# Fitting a β-sheet against the helices of FlgB

A methionine, with its flexible, oily side chain, sits in the middle of a helical surface on FlgB, a flagellar basal body rod protein from Planctomycetota. Leucines and an isoleucine surround it, and polar residues line the edges. A 94-residue minibinder lays its β-strands across this site.

Target: MATFIKGMLDGGALPVLERYTQFTAERHKVLTHNIANFSTPFFKPRDLSIGDFQATLADAVDKRRKQVNPTGGPLRVGNTQQVTFGKDGMTTYAEQTNENILFHDQNNRDLERTMQKLAENTLSHNMGIELLKNQFDLLRTAIRERM

Starting binder: SHRLMELLDETIRAVEDELGEPAEVEITPHDDRIFAALYFEDGTRVFIYIPREEDNGKIYYVVLVVHVDPDNDVITLTIVIDDNGILLVILMKN

Modelled complex:
């Protein structure tokens, strides 16, 4: 956790922030799909673990810092059961949860929990976007000062 | 609770101004959050989630509009709202 946050705030943060923002965007799709199907008989909701993803990013940041060129080297993020990185970007494989088996019963507690997750994920996504904007603004300022 | 209900009432009125009167409204208050579901005759659903206000932070709340296109997948519109108005809008088609 601390290493992940430090990777987002220290130098070389752009590739970390890009992947974090991509993950929260993919998770948003999963959560809205769950909500849209809360009344669908036999629908089994799925999710992506943000904690597991954050741990994967922290490991990649630690490995980059141990390279010969720790500030300029690439961020090498390993694949997990839920997230695969290829030449086309990030692919996610959401896993079935045990929480919302009873959607066909119209249990509002399961819907409320999913809405809570959506709200938290959307705020995390917005934070990622704002941090990306800050990184681009810093880069723009550095370019102008070299003129 | 009292402030959260006021926000919910204002949000429901804004939805009604845009989408008309819902056929059914379900409101589920808790000590630290409010959830509401509005169901419309055309199958459109609006879900409102208002989390507990932070002591020194801003209130962020979410409105999710779910509509099923007869010939297409589900369309969702996610709106995040804070004290200054709409902060973020995400439109998706599955």
């Amino acid at each position: 956790m601390a290493t992940f946050i430090k990777g987002m705030l220290d130098g070389g943060a752009l590739p970390v922030l890009e992947r974090y923002t991509q993950f929260t965007a993919e998770r948003h799709k999963v959560l809205t799909h769950n909500i849209a199907n809360f009344s669908t008989p036999f629908f089994k909701p799925r999710d992506l673990s943000i904690g597991d993803f954050q741990a994967t990013l922290a490991d990649a940041v630690d490995k980059r810092r141990k390279q010969v060129n720790p500030t300029g080297g690439p961020l090498r993020v390993g694949n997990t059961q839920q997230v695969t990185f290829g030449k086309d970007g990030m692919t996610t494989y959401a896993e079935q949860t045990n929480e919302n088996i009873l959607f066909h019963d119209q249990n509002n507690r399961d819907l409320e929990r999913t809405m809570q997750k959506l709200a938290e994920n959307t705020l995390s996504h917005n934070m990622g976007i704002e941090l990306l904007k800050n990184q681009f603004d810093l880069l723009r300022t550095a370019i102008r000062e070299r003129m | 609770s009292h402030r959260l209900m006021e926000l919910l009432d204002e949000t429901i009125r804004a939805v009604e101004d845009e989408l008309g009167e819902p056929a059914e409204v379900e409101i589920t208050p808790h000590d630290d959050r409010i959830f509401a579901a509005l169901y419309f005759e055309d199958g459109t659903r609006v879900f409102i989630y208002i989390p507990r206000e932070e002591d020194n932070g801003k209130i962020y709340y979410v409105v999710l509009v779910v509509h099923v296109d007869p010939d297409n997948d589900v369309i969702t519109l996610t709106i995040v709202i804070d004290d200054n108005g709409i902060l973020l809008v995400i439109l998706m088609k599955n």

Every structure and every effect on binding here comes from computer prediction, with nothing measured. Each design is compared with the reference, the best design so far. All mutations are in the binder.

## The sheet over the T122 end of the site

Problem: Binder L88, on strand 6, touches target N126. What does shortening it with L88A do?

Solution: The modelled interface improves, and L88A enters the reference. The alanine meets target T122 and L123 as well as N126. Elsewhere, binder R33 gains a salt bridge to target E112, while binder F35 loses some contacts. The shorter side chain may let the sheet settle closer to the helix.

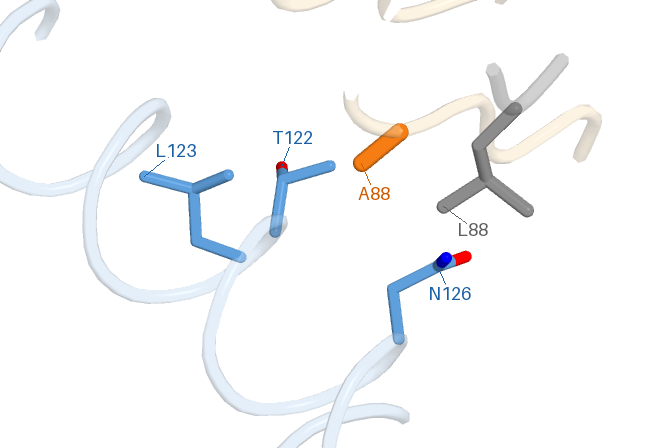
L88A beside T122, L123 and N126, with the old side chain gray, the new one orange and target residues blue. In every panel, a dashed line is a polar contact in that particular model; the text counts only contacts that most of the models share.

Problem: Binder N56 lies in a loop with no lasting target contact, while A88 meets target T122, L123 and N126. How does N56G+A88M fare?

Solution: The pair is predicted to be very damaging, and the binder cannot be placed reliably. Glycine could loosen the loop and methionine could crowd the helix, but this design cannot separate the two.

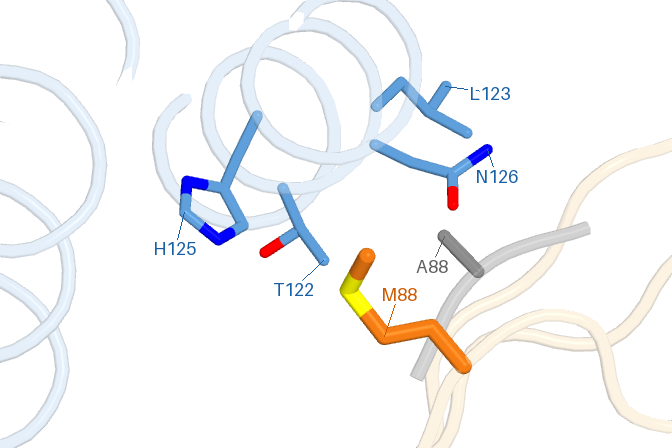
A88M with target T122, L123, H125 and N126.

Problem: What happens with A88M alone, replacing the same alanine against target T122, L123 and N126?

Solution: The modelled interaction gets much weaker, even without N56G. The methionine touches target H125 and N126 but leaves T122 and L123, and the salt bridge from binder R33 disappears. This roughly undoes the changes seen with L88A, suggesting that a long side chain fits poorly in this pose.

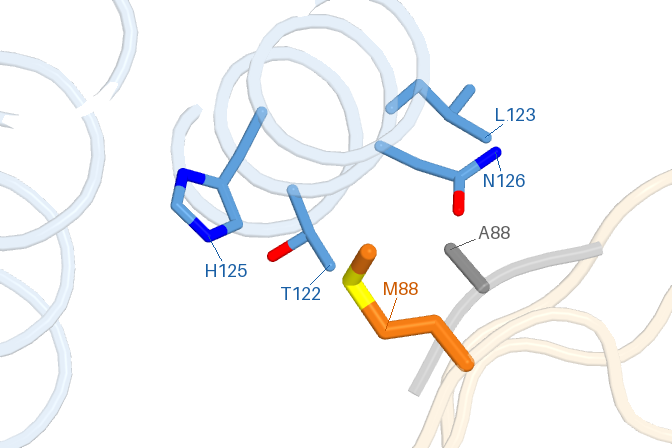
A88M near target T122, L123, H125 and N126.

Problem: Binder V80, on strand 5, rests against target A119, T122 and L123. What follows from the extra carbon of V80I?

Solution: The mutation is predicted to be harmful. Isoleucine keeps A119 and T122 but loses L123, and the distant hydrogen bond from binder H30 to target E112 breaks. A little extra bulk may be enough to tilt a stiff sheet.

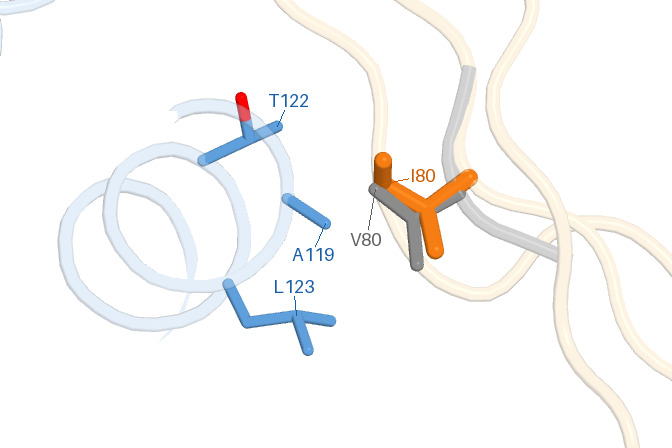
V80I with target A119, T122 and L123.

## The middle strands and their neighbours

Problem: Binder L64, on strand 4, touches target T32, I35 and L118. Binder T78, on strand 5, hydrogen-bonds to target H28 and lies against L118 and T122. What comes of L64F+T78G?

Solution: The modelled interface deteriorates sharply, leaving no dependable arrangement to inspect. Glycine has no hydroxyl for H28 and favors strands poorly, while phenylalanine needs more room than leucine. Either could contribute.

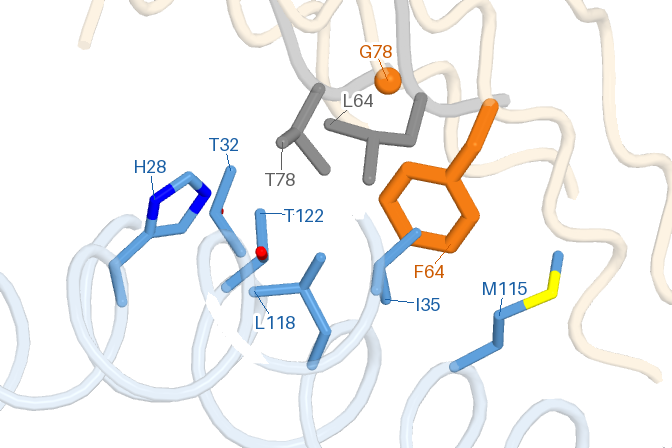
L64F+T78G with target H28, T32, I35, M115, L118 and T122.

Problem: Binder Y60 hydrogen-bonds to target Q116, and V80 covers target A119, T122 and L123. What is the effect of Y60L+V80T?

Solution: Together they are predicted to be highly harmful, and the binder's position becomes uncertain. Leucine cannot make the tyrosine's bond. Threonine has valine's shape but brings a hydroxyl into a largely nonpolar spot, so both are plausible culprits.

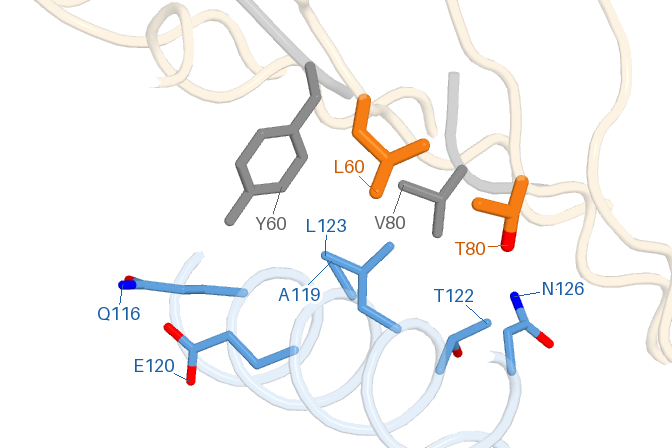
Y60L+V80T with target Q116, A119, E120, T122, L123 and N126.

Problem: The ring of binder F47, on strand 3, contacts target I35, F38 and M115. How does the nonpolar swap F47I turn out?

Solution: The modelled interaction gets weaker. Isoleucine reaches only M115, and binder R45 no longer leans on target A36. Being hydrophobic is apparently not enough: the broad ring seems necessary to span both helices.

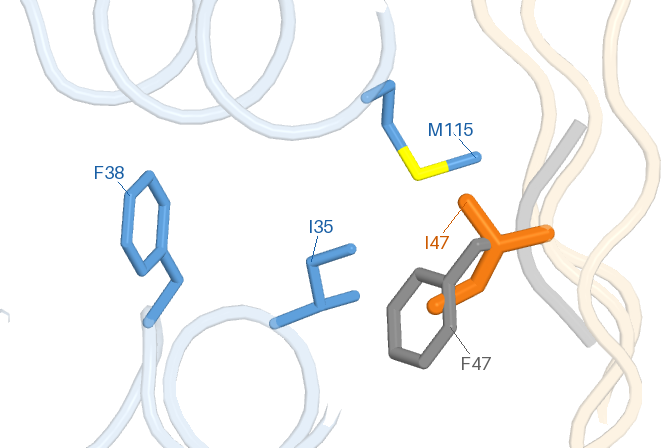
F47I with target I35, F38 and M115.

Problem: Binder F35, on strand 2, touches target L111, and V80 faces target A119, T122 and L123. What happens when both grow in F35W+V80F?

Solution: The prediction is severe damage, with no trustworthy placement of the binder. Crowding at position 80 would fit the V80I result, but the tryptophan's share is unknown.

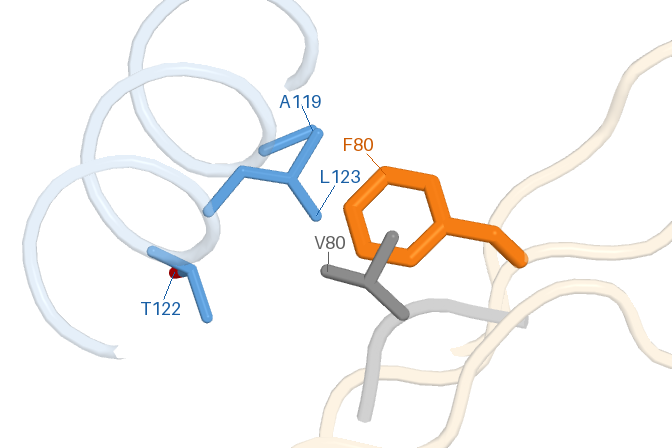
V80F with target A119, T122 and L123.

Problem: Binder T78 bonds to target H28 and touches L118 and T122, while A88 meets target T122, L123 and N126. Where does T78N+A88S lead?

Solution: The modelled interface deteriorates greatly, and the chains find no convincing fit. Asparagine can hydrogen-bond but lacks threonine's strand-friendly branching, and serine adds a hydroxyl that may lack a partner. Neither explanation is tested alone.

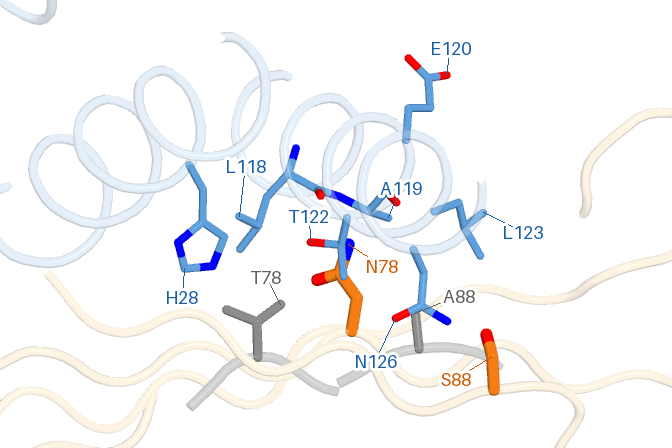
T78N+A88S, laid onto the reference pose, with target H28, L118, A119, E120, T122, L123 and N126.

Problem: Binder V66, on strand 4, touches target A36, and V80 sits against target A119, T122 and L123. What does enlarging one and shrinking the other, V66L+V80A, do?

Solution: This combination is predicted to be very harmful, and the docking is too uncertain to read. Alanine may leave a gap and leucine may crowd A36. Both also remove β-branched residues, which generally stabilize strands.

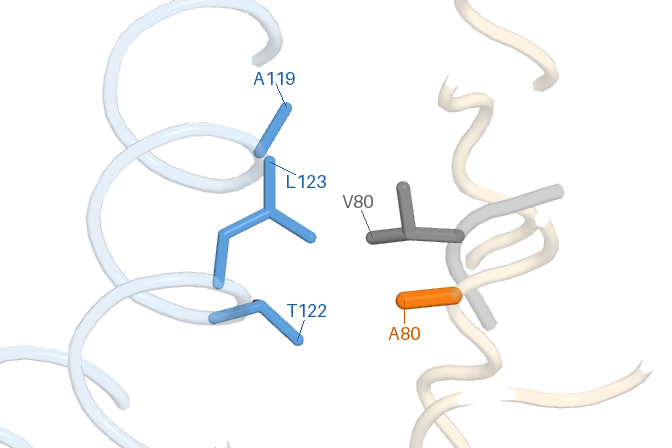
V80A with target A119, T122 and L123.

## The sheet over H28 and T32

Problem: Binder I90, on strand 6, contacts target H28, T122 and H125, while the terminal N94 only grazes target K29 and T32. How does I90S+N94W compare?

Solution: The modelled interaction becomes far weaker, with no credible orientation for the binder. Serine probably gives up useful nonpolar contact that a tryptophan on a mobile chain end cannot replace, though their effects are not separated.

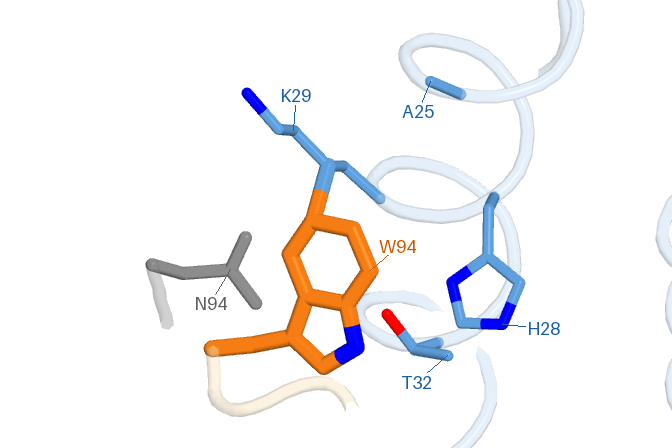
N94W with target A25, H28, K29 and T32.

Problem: Further along the sheet, binder V80 touches target A119, T122 and L123. What does V80F do by itself?

Solution: It is predicted to be highly damaging, again without a reliable complex, so the earlier pair needs no tryptophan to explain its result. Isoleucine hurts and phenylalanine hurts more, which suggests tight space here in this pose.

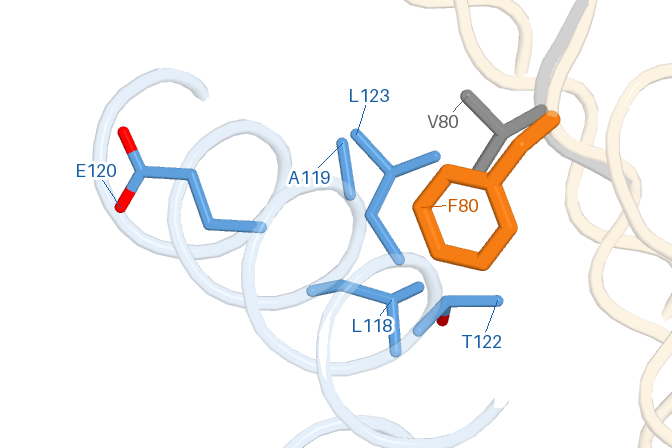
V80F, laid onto the reference pose, with target L118, A119, E120, T122 and L123.

Problem: Binder Y60 bonds to target Q116, and binder M92, on strand 6, lies against target H28 and K29. What results from Y60T+M92F?

Solution: The modelled interface deteriorates, and the binder shifts. Threonine touches target L123 instead of bonding to Q116, and phenylalanine meets K29 and T32. Binder E26 gains a hydrogen bond to target N108, but the R33 salt bridge and R45's bond to the backbone of target A36 vanish. The lost polar links may outweigh the gains.

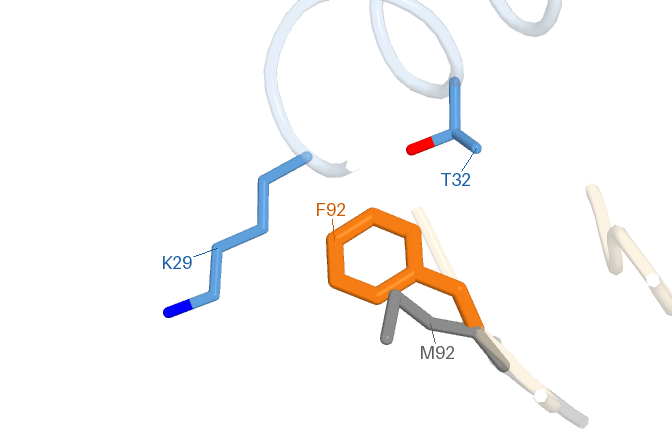
M92F with target K29 and T32, the old binder laid onto the new pose.

Problem: Binder L64 nestles among target T32, I35 and L118. What is the effect of L64F with T78 left intact?

Solution: The modelled interaction gets far weaker, and no placement is convincing. The ring alone is thus enough to explain the L64F+T78G result, probably because it is too wide and rigid for this groove.

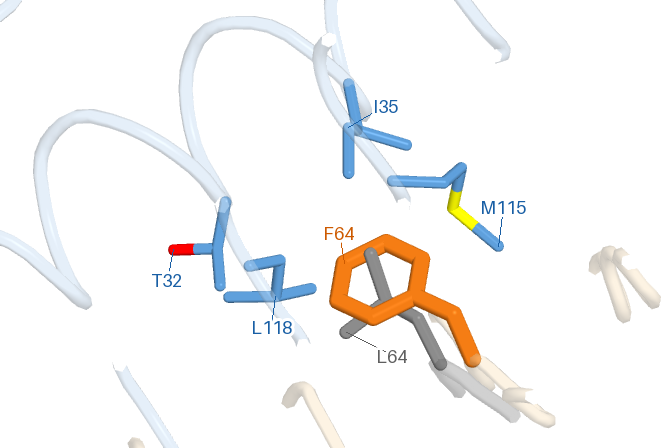
L64F with target T32, I35, M115 and L118.

## The two ends of the site

Problem: Binder A37, on strand 2, has no consistent target contact. Binder R45, on strand 3, touches target A36 and hydrogen-bonds to its backbone. What does A37Q+R45E bring?

Solution: The pair is predicted to be highly advantageous and joins L88A in the reference. Glutamine reaches target L111, while glutamate makes no lasting contact. The binder shifts: its E26 bonds to target N108, its F35 gains target E112 and M115, and its V62 leaves M115 and A119.

Releasing the arginine's hold, or adding the glutamine's reach, may allow a better seating, but neither can be credited alone. The same E26 and F35 gains appear with Y60T+M92F, so they do not fully explain the result.

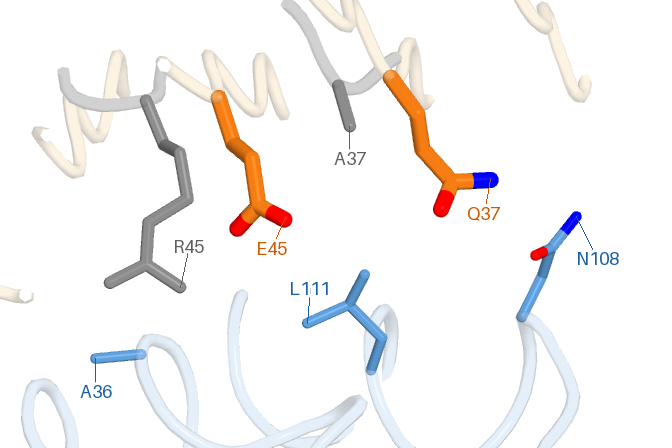
A37Q+R45E with target A36, N108 and L111.

Problem: In the shifted pose, binder A88 only brushes target N126. What does A88M do now?

Solution: It is predicted to be harmless, with no clear gain, so the reference keeps alanine. The methionine rests against N126. The shift has presumably opened room, showing that a mutation's effect can depend on the pose around it.

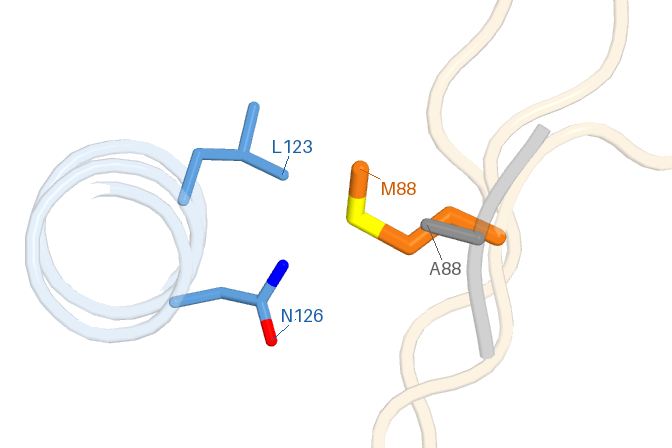
A88M with target L123 and N126.

## What the site asks of a binder

The best design carries A37Q+R45E+L88A, and its modelled interface is confident and much improved over the start.

Final binder: SHRLMELLDETIRAVEDELGEPAEVEITPHDDRIFAQLYFEDGTEVFIYIPREEDNGKIYYVVLVVHVDPDNDVITLTIVIDDNGILAVILMKN

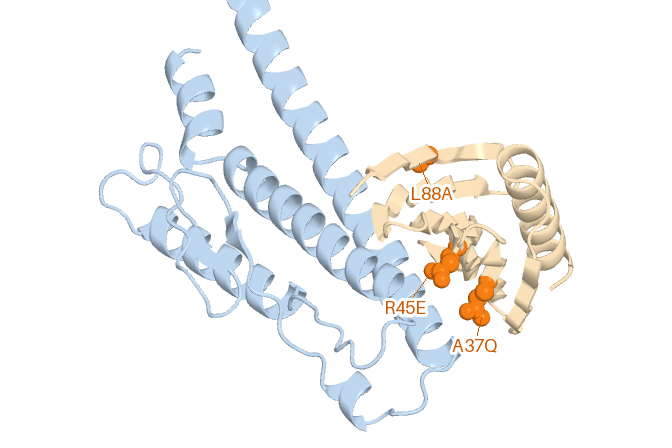
The final complex, with the target pale blue, the binder pale orange and the side chains that differ from the start as orange spheres.

The predictions favor a closely fitted nonpolar centre. Binder F35, F47, Y49, L64 and V66 gather around target M115 and its neighbours. Position 47 does better with a ring than with isoleucine, and position 64 with leucine than with a ring. Binder T78 and I90 cover target T122, and M92 lies against target H28 and H125.

Polar partners frame this centre in the model: binder E26 pairs with target N108, H30 and R33 with target E112, Y49 with target Q116, and T76 with target H28. These are not tested by mutation. Binder Q37 and E45 are favored as a pair.

The predictions argue against extra bulk at binder positions 64 and 80, and against long side chains at 88 where the sheet lies close to the helix. Those limits come from the earlier pose, and the one at 88 relaxes after the shift. Overall, they favor side chains sized to let the sheet lie across both helices, with hydrogen-bonding and charged groups at the rim.